The target is a DUF3761 domain-containing protein from Solirubrobacterales.

Target sequence: MSHRLPLGLLAAAIGGLSLVPASASAATCSLSADDKYHKANNAKPTYTRSLKATGGASCATAKKMIGAYYKCRVSGGKGKKGRCSKKVLGYSCSEKRSNVIATQFDATATCRKGKARIVTAYTQFT

Starting minibinder sequence: NLFAIITQAIRKAAPEDEAERKAMEIYFELRDSPGKSLEEIARKALPGYDESVLERVLEEIRAAQ

Co-folded model of the target and the binder:
Amino acid sequence: MSHRLPLGLLAAAIGGLSLVPASASAATCSLSADDKYHKANNAKPTYTRSLKATGGASCATAKKMIGAYYKCRVSGGKGKKGRCSKKVLGYSCSEKRSNVIATQFDATATCRKGKARIVTAYTQFT
Amino acid sequence: NLFAIITQAIRKAAPEDEAERKAMEIYFELRDSPGKSLEEIARKALPGYDESVLERVLEEIRAAQ
Repeated sequence: MSHRLPLGLLAAAIGGLSLVPASASAATCSLSADDKYHKANNAKPTYTRSLKATGGASCATAKKMIGAYYKCRVSGGKGKKGRCSKKVLGYSCSEKRSNVIATQFDATATCRKGKARIVTAYTQFT
Repeated sequence: NLFAIITQAIRKAAPEDEAERKAMEIYFELRDSPGKSLEEIARKALPGYDESVLERVLEEIRAAQ
């Protein structure tokens, strides 16, 4: 009995298989309620609608990009309408805005670092 | 402002410590999903609300529009 392959080996194999989730192949990142909207909006855009990470970018890094890219946008002296012109977490970012009115705009931002790519859609109240 | 209307409707109908977050979800779902009803959207955003409380929220939103 004591020389059988331990159940721990099978459990470790099961754990290892669970750590290669289907979500690692998915482009779309799951967003918690706090990822989408955080009450202290001085650190994030008003509302993050979607987040994608591909080409080796992780969703953990992509979630950090939500705040880091926002900081870049608003630090240039033009407030919430500001645009980012620097690298963010080593990524080069650009965005297209839509539905622009006096009080808000929608945007889709694309950030790239080599083959790594992060795409986020957000809305900013101004 | 529809976001403020939704926030107030939730606060008026129930004790709720996350009214702004739930109102923001309702607001953007209404804007981004024109085929979904207010009732469908609110029910998803306000899980665990009993039907009488949910109906009060809906009535307040409808009355303010």

Every structure and binding effect described here is computed, and none has been measured.

The first design makes the swap A63K in the binder's fourth helix, where Ala63 has no lasting contact with the target. Predicted binding is essentially unchanged. The lysine finds no partner either, so the starting design remains the current lead.

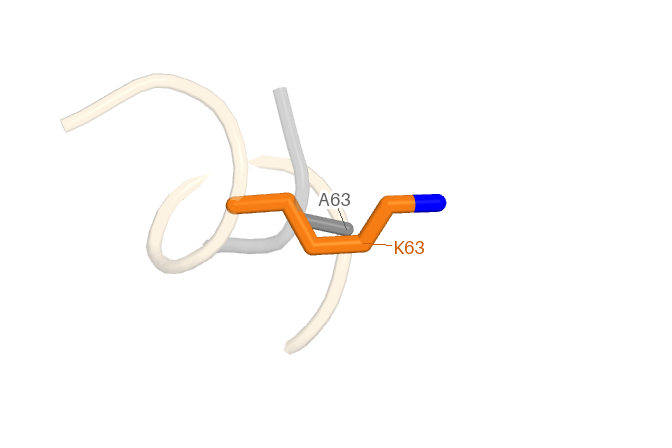
A63K, with the old binder overlaid on the new pose and no target residue in range; close-ups show the old side chain in gray, the new one in orange and target residues in blue. These views use one predicted model apiece and draw its polar contacts as dashes; the discussion ignores those that don't recur across predictions.

N1M replaces the binder's first residue, a loop asparagine with no steady hold on the target. The design comes out about level in the prediction. Methionine also stays clear of the target, so its greasier side chain apparently has nothing to work with, and the swap is dropped.

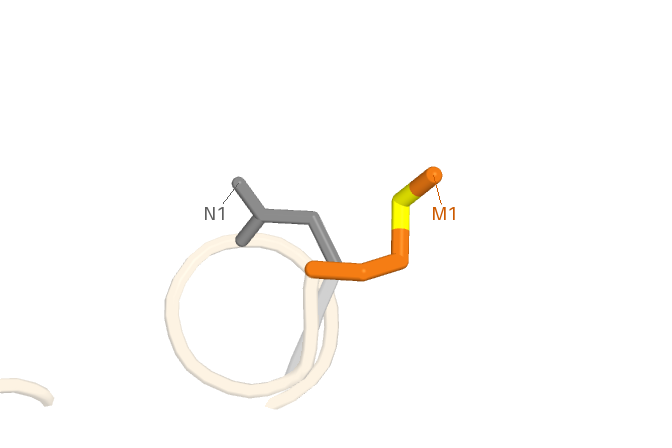
N1M, with no target residue near enough to draw.

Next come two swaps in the binder's second helix, E20R and R31I. Glu20 brushes the target's Tyr37 and Lys39, while Arg31 forms a salt bridge with the target's Asp106, close to the like charge of Arg49. The pair is disfavored by the calculation, and no reliable pose emerges. An arginine at 20 may repel Lys39, and isoleucine cannot keep the salt bridge, but either change could be responsible.

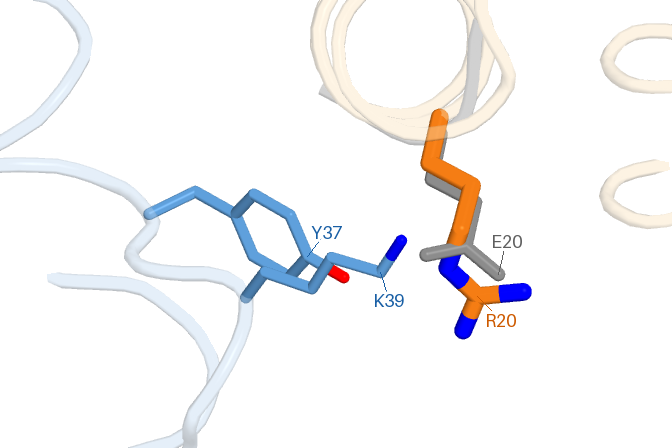
E20R, with the variant overlaid on the earlier design's pose, beside target Tyr37 and Lys39.

R43E reverses a charge in the binder's third helix, where Arg43 does not engage the target. Predicted binding stays about the same. The glutamate makes no contact either, which probably explains the indifference, and the starting design is still the current lead.

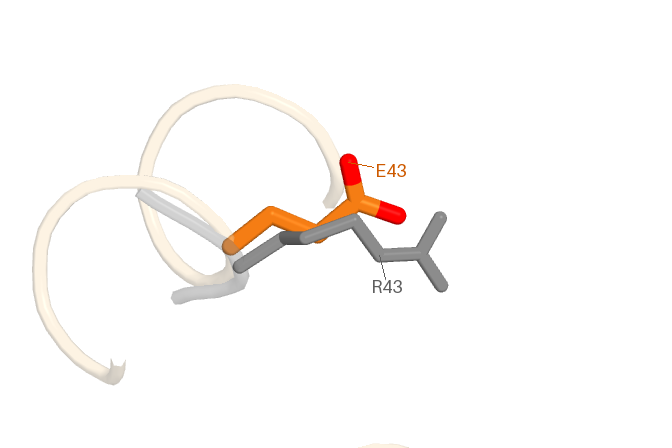
R43E, with no target residue close enough to appear.

The next design combines F3D and E25D. Phe3, in the binder's first helix, has no regular target contact, and Glu25, in the second, only grazes the target's Tyr47. This design is expected to be a stronger binder and becomes the current lead. Asp3 lightly touches the target's Phe125, and Asp25 makes a hydrogen bond to Tyr47. Aspartate is one carbon shorter than glutamate, which may place its carboxylate better for the tyrosine hydroxyl, though the gain cannot be assigned to either swap alone.

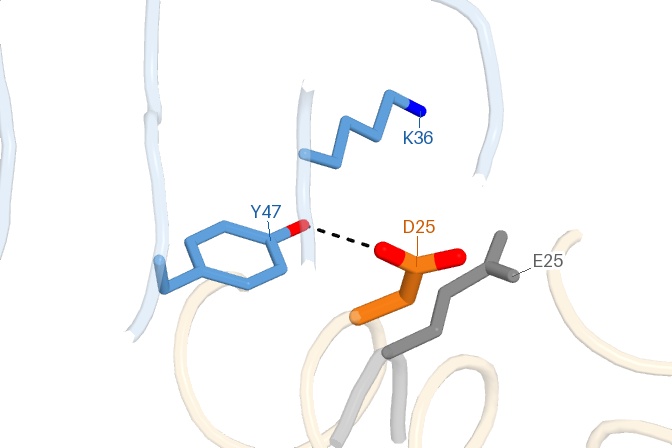
E25D, shown with target Lys36 and Tyr47.

F28Y adds a hydroxyl to the binder's Phe28, a second-helix residue whose ring rests against the target's Tyr47, Arg49, Thr123 and Phe125. Predicted binding is sharply reduced, and the binder no longer has a dependable placement. The likely explanation is a snug, largely nonpolar site, where an extra hydroxyl would either crowd its neighbors or be buried without a hydrogen-bond partner.

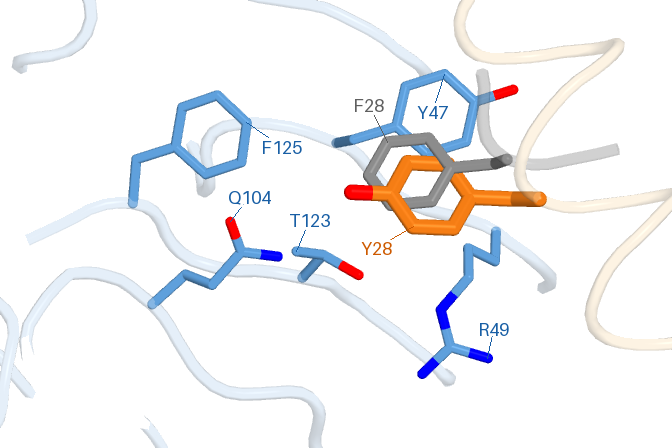
F28Y among target Tyr47, Arg49, Gln104, Thr123 and Phe125.

One helical turn away, M24A shortens the binder's Met24, which nestles against the target's Tyr37, Tyr47 and Phe125. The design comes out far behind in the prediction, with no convincing pose. Methionine's long, flexible side chain is well suited to filling space between aromatic rings, and alanine's lone methyl group presumably leaves a gap.

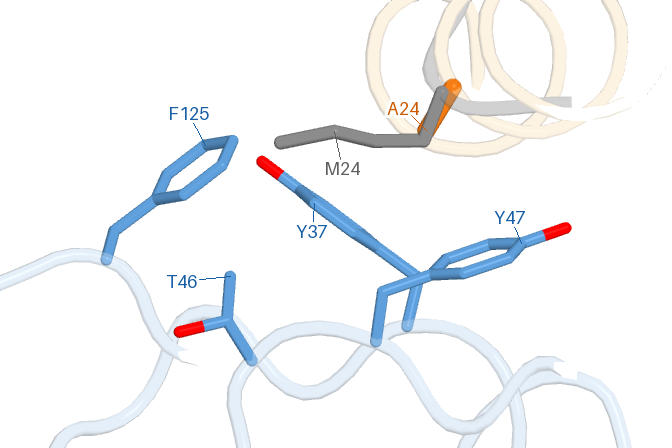
M24A, with target Tyr37, Thr46, Tyr47 and Phe125.

E20Q trades an acid for its amide. In the current lead, the binder's Glu20 lies against the target's Tyr37 and Lys39, making a hydrogen bond to the tyrosine and a salt bridge with the lysine. The calculation strongly disfavors the swap and cannot settle on a bound arrangement. Glutamine has nearly the same shape and can still form hydrogen bonds, so the missing negative charge is the likeliest cause.

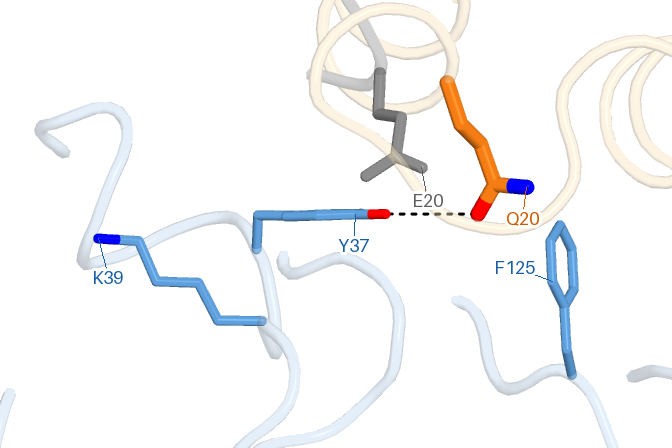
E20Q beside target Tyr37, Lys39 and Phe125.

E20F puts an aromatic ring at the same binder position, in place of the glutamate that links the target's Tyr37 and Lys39. This design is expected to be a much weaker binder, and its pose is uncertain. A ring could in principle stack with tyrosine, but that does not seem to make up for losing the salt bridge and hydrogen bond.

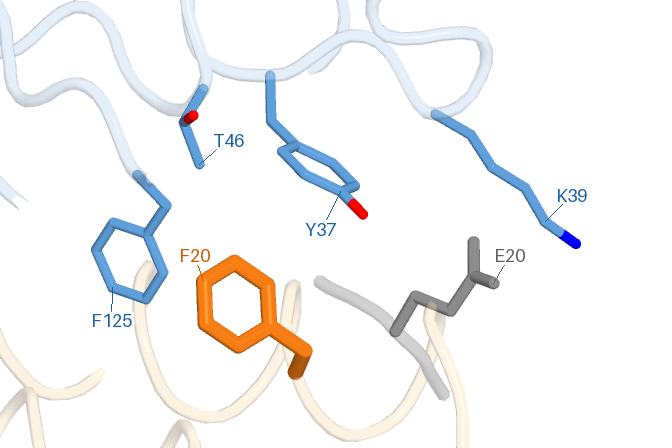
E20F, with target Tyr37, Lys39, Thr46 and Phe125.

L2P places a proline at the start of the binder's first helix, where Leu2 has no persistent contact with the target. Predicted binding is greatly improved, and this design takes over as the current lead. Pro2 does not engage the target either, so the contacts do not explain the gain. Proline often suits the first turn of a helix and might steady this end of the binder, but that is conjecture.

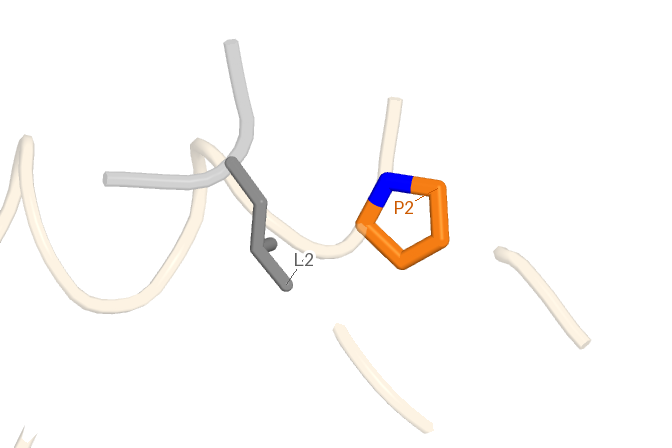
L2P, with the old binder overlaid on the new pose and no target residue within drawing range.

Three swaps arrive together in R11V, E20Y and F28D. The binder's Arg11, in the first helix, leans on the target's Phe125. Glu20 bonds with the target's Tyr37 and Lys39, and Phe28 sits among Tyr47, Arg49, Thr123 and Phe125. The combination falls far behind in the prediction and yields no trustworthy pose. Removing the charge at 20 and putting one into the largely nonpolar site at 28 are both plausible causes, and the effect of Val11 cannot be separated from them.

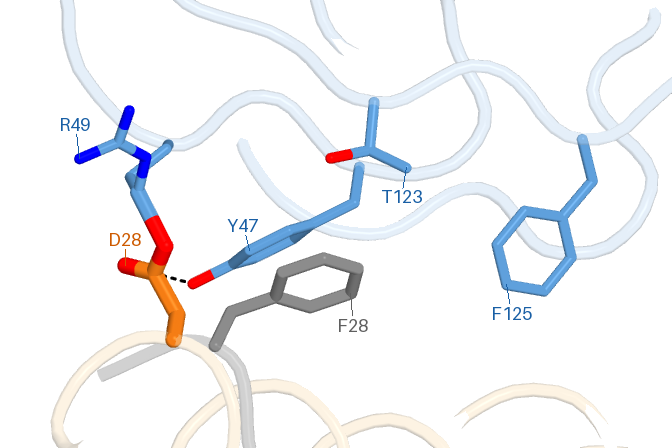
F28D, with target Tyr47, Arg49, Thr123 and Phe125.

P34G changes the loop after the binder's second helix, where Pro34 makes no steady contact with the target. The swap is heavily disfavored by the calculation. Gly34 makes none either, so the contacts offer no explanation. Exchanging the most constrained backbone for the most flexible one may loosen the loop that helps position the binding helix.

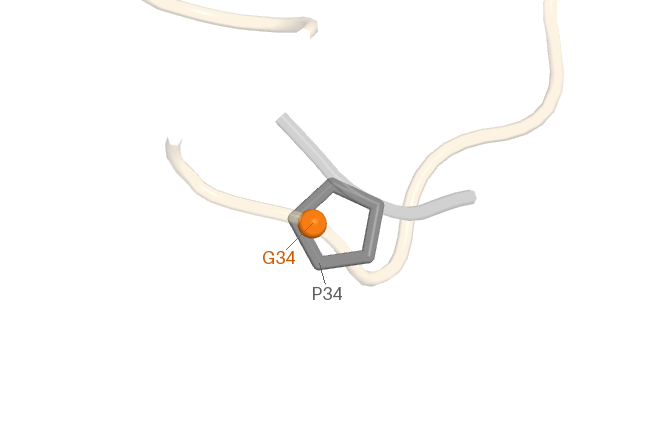
P34G, with no target residue near enough to show.

R21E and D25R reverse two charges on the binder's second helix. Arg21 lies against the target's Ala33 and Tyr37, and Asp25 holds the hydrogen bond to Tyr47. Predicted binding drops steeply, and the binder shifts to a different pose. Glu21 now only skims the target's His38, Lys39 and Ala40, while Arg25 rests on Tyr37, near the like charge of Lys39.

Elsewhere, the binder's Phe28 meets the target's Thr46, and its Glu29 and Arg31 gain hydrogen bonds to Tyr37 and Thr123, respectively. But the binder's Thr7 and Arg11 leave Phe125, and its Asp17 loses a salt bridge with Lys39. The new contacts appear to be poor compensation for the old fit.

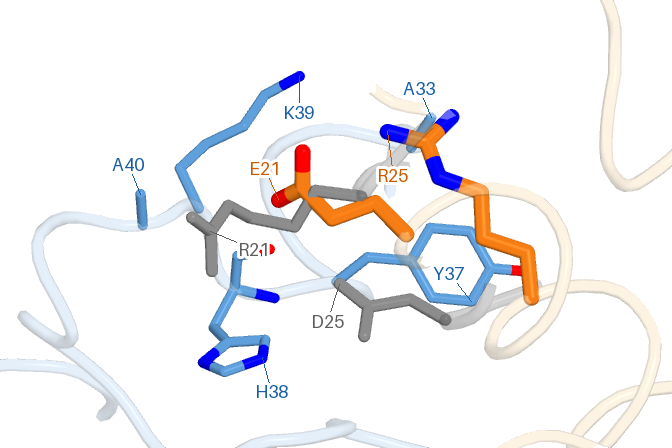
R21E and D25R, with the old binder overlaid on the new pose, near target Ala33, Tyr37, His38, Lys39 and Ala40.

Another design brings together E20M, D25N and F28M. These replace the binder's glutamate at the target's Tyr37 and Lys39, its aspartate at Tyr47, and its ring among Tyr47, Arg49, Thr123 and Phe125. The result is expected to be a far weaker binder, with no well-defined pose. Each swap keeps something of the original size or character, but two negative charges and a flat ring disappear at once. The lost charge at 20 might be enough by itself, judging from E20Q.

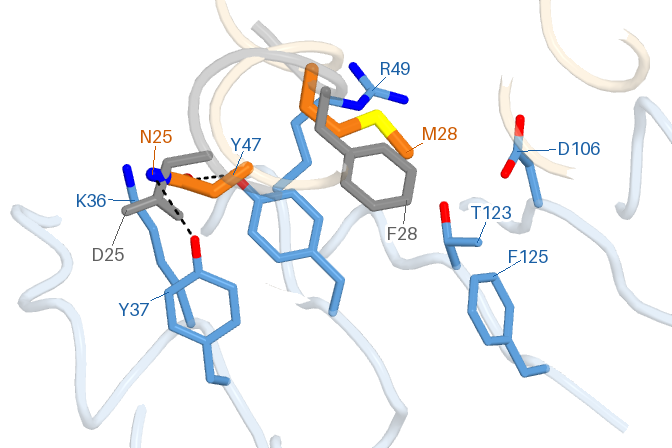
F28M and D25N, with target Lys36, Tyr37, Tyr47, Arg49, Asp106, Thr123 and Phe125.

R11E, R21M and F28L are tried as a set. The binder's Arg11 touches the target's Phe125, Arg21 touches Ala33 and Tyr37, and Phe28 fills the site lined by Tyr47, Arg49, Thr123 and Phe125. The calculation disfavors the set by a wide margin and cannot place the binder with confidence. Leucine may fill that site less well than a flat ring, and both arginines may contribute useful contact with aromatic side chains, but their shares of the loss are unknown.

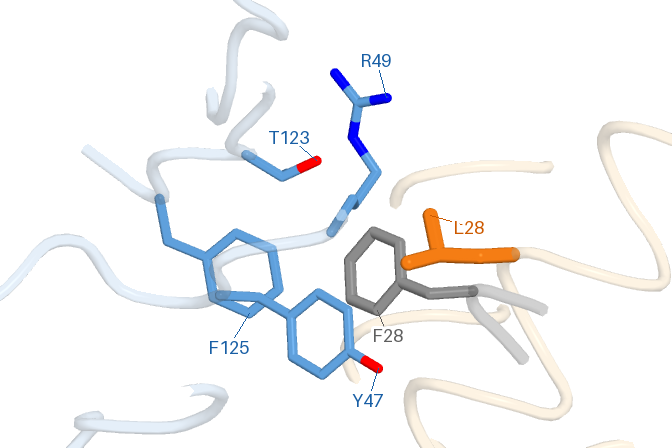
F28L, with target Tyr47, Arg49, Thr123 and Phe125.

D25R now appears alone, replacing the binder aspartate that hydrogen-bonds to the target's Tyr47. Predicted binding is much reduced, and no reliable pose is found. This swap is therefore damaging even without R21E. Arginine is far longer than aspartate and cannot accept the same hydrogen bond, and its positive charge may be unwelcome near the target's Lys36.

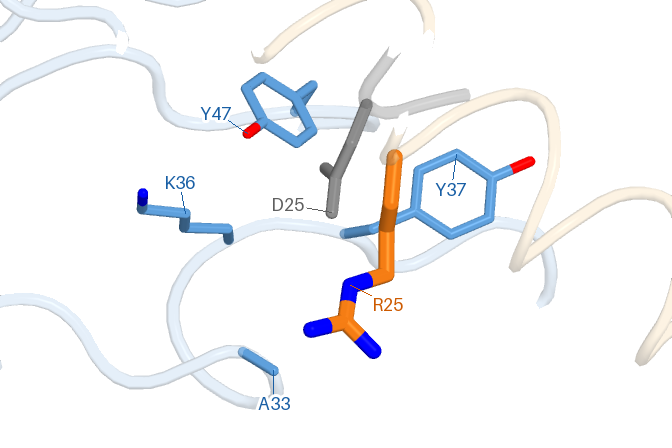
D25R, with target Ala33, Lys36, Tyr37 and Tyr47.

I26K, K36S and R56K change the binder's second helix, the loop after it and the fourth helix, respectively. None of the original side chains has a lasting target contact. The design comes out ahead in the prediction, and all three swaps carry forward into the current lead. The new residues also stay off the target, leaving the gain unexplained by contacts. An effect on the binder's own fold or surface is possible, with no way to credit a particular swap.

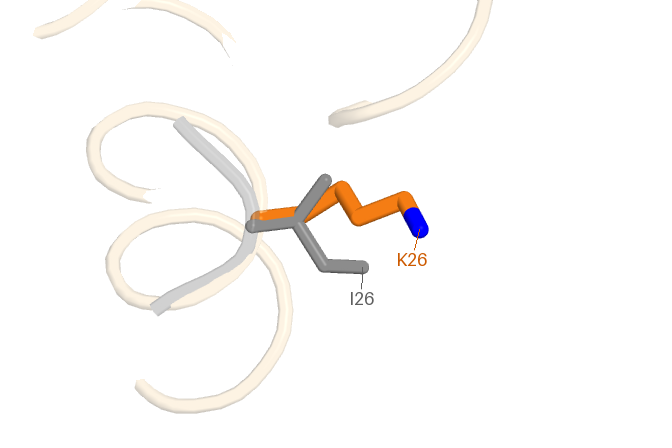
I26K, with no target residue close enough to draw.

D25E and R31T alter the binder's Asp25, hydrogen-bonded to the target's Tyr47, and its Arg31, which pairs with Asp106 near Arg49. This design is strongly disfavored by the calculation, and its placement is unresolved. Threonine is too short and lacks the charge to replace the salt bridge, while glutamate may suit Tyr47 less well. The starting design held a pose with Glu25, which casts suspicion on R31T, though that swap is never tested alone.

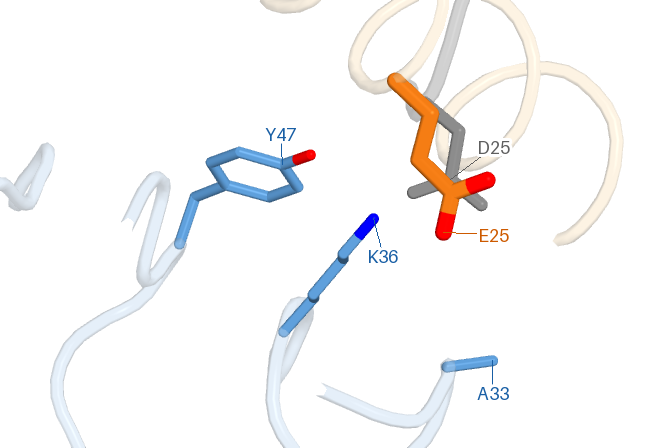
D25E, with target Ala33, Lys36 and Tyr47.

E20L substitutes leucine for the binder glutamate that bonds with the target's Tyr37 and Lys39. The prediction puts it well behind the current lead, by a large margin and without a credible pose. Leucine offers nonpolar contact but neither a charge nor a hydrogen-bond acceptor. Along with the glutamine and phenylalanine results, this suggests that the position depends on its carboxylate.

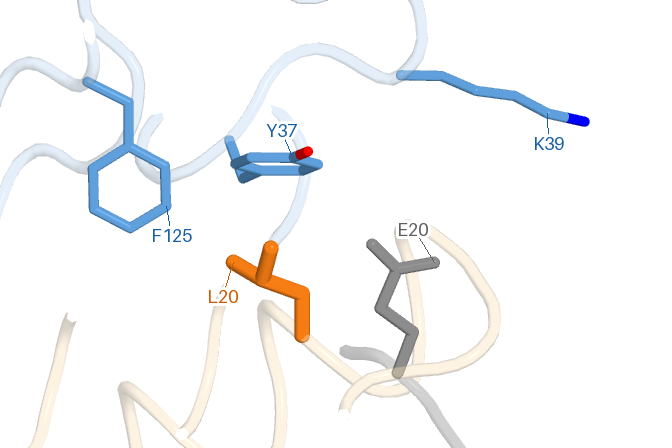
E20L beside target Tyr37, Lys39 and Phe125.

The best design overall carries L2P, F3D, E25D, I26K, K36S and R56K. It is expected to be a much stronger binder than the starting design, and its interface is modelled with confidence.

Final sequence: NPDAIITQAIRKAAPEDEAERKAMDKYFELRDSPGSSLEEIARKALPGYDESVLEKVLEEIRAAQ

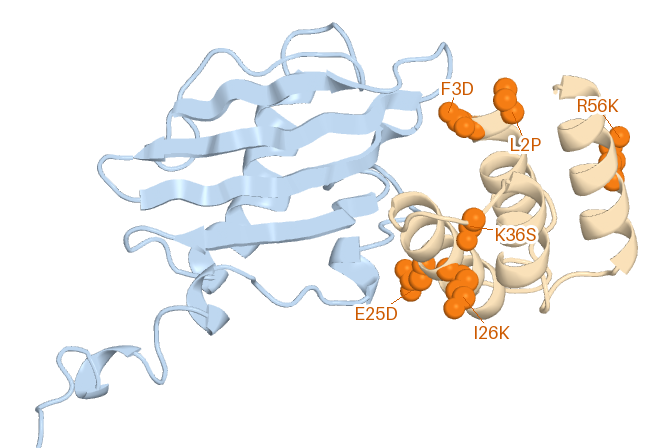
The final complex, with the target in pale blue, the binder in pale orange and side chains that differ from the start as orange spheres.

The predictions favor a binder whose second helix covers the target's aromatic patch of Tyr37, Tyr47 and Phe125. At the center, they prefer a long nonpolar side chain at binder position 24, where methionine reaches those rings, and phenylalanine at 28, against Tyr47, Arg49, Thr123 and Phe125. Shrinking the first to alanine or adding a hydroxyl to the second is strongly disfavored.

Around that center, the predictions favor well-placed acids. Binder Glu20 serves the target's Tyr37 and Lys39, and every replacement tried alone is costly. Binder Asp17 also pairs with Lys39, and the short Asp25 hydrogen-bonds to Tyr47, at a position where arginine is best avoided.

Other binder contacts look worth keeping, though none is tested in isolation. Arg21 hydrogen-bonds to the target's backbone at Ala33 and Tyr37, Arg31 pairs with Asp106, Thr7 and Arg11 rest on Phe125, and Asn1 meets Ile101. Away from the interface, the predictions favor proline over leucine at binder position 2 and over glycine at 34, so a residue that does not touch the target is not necessarily free to change.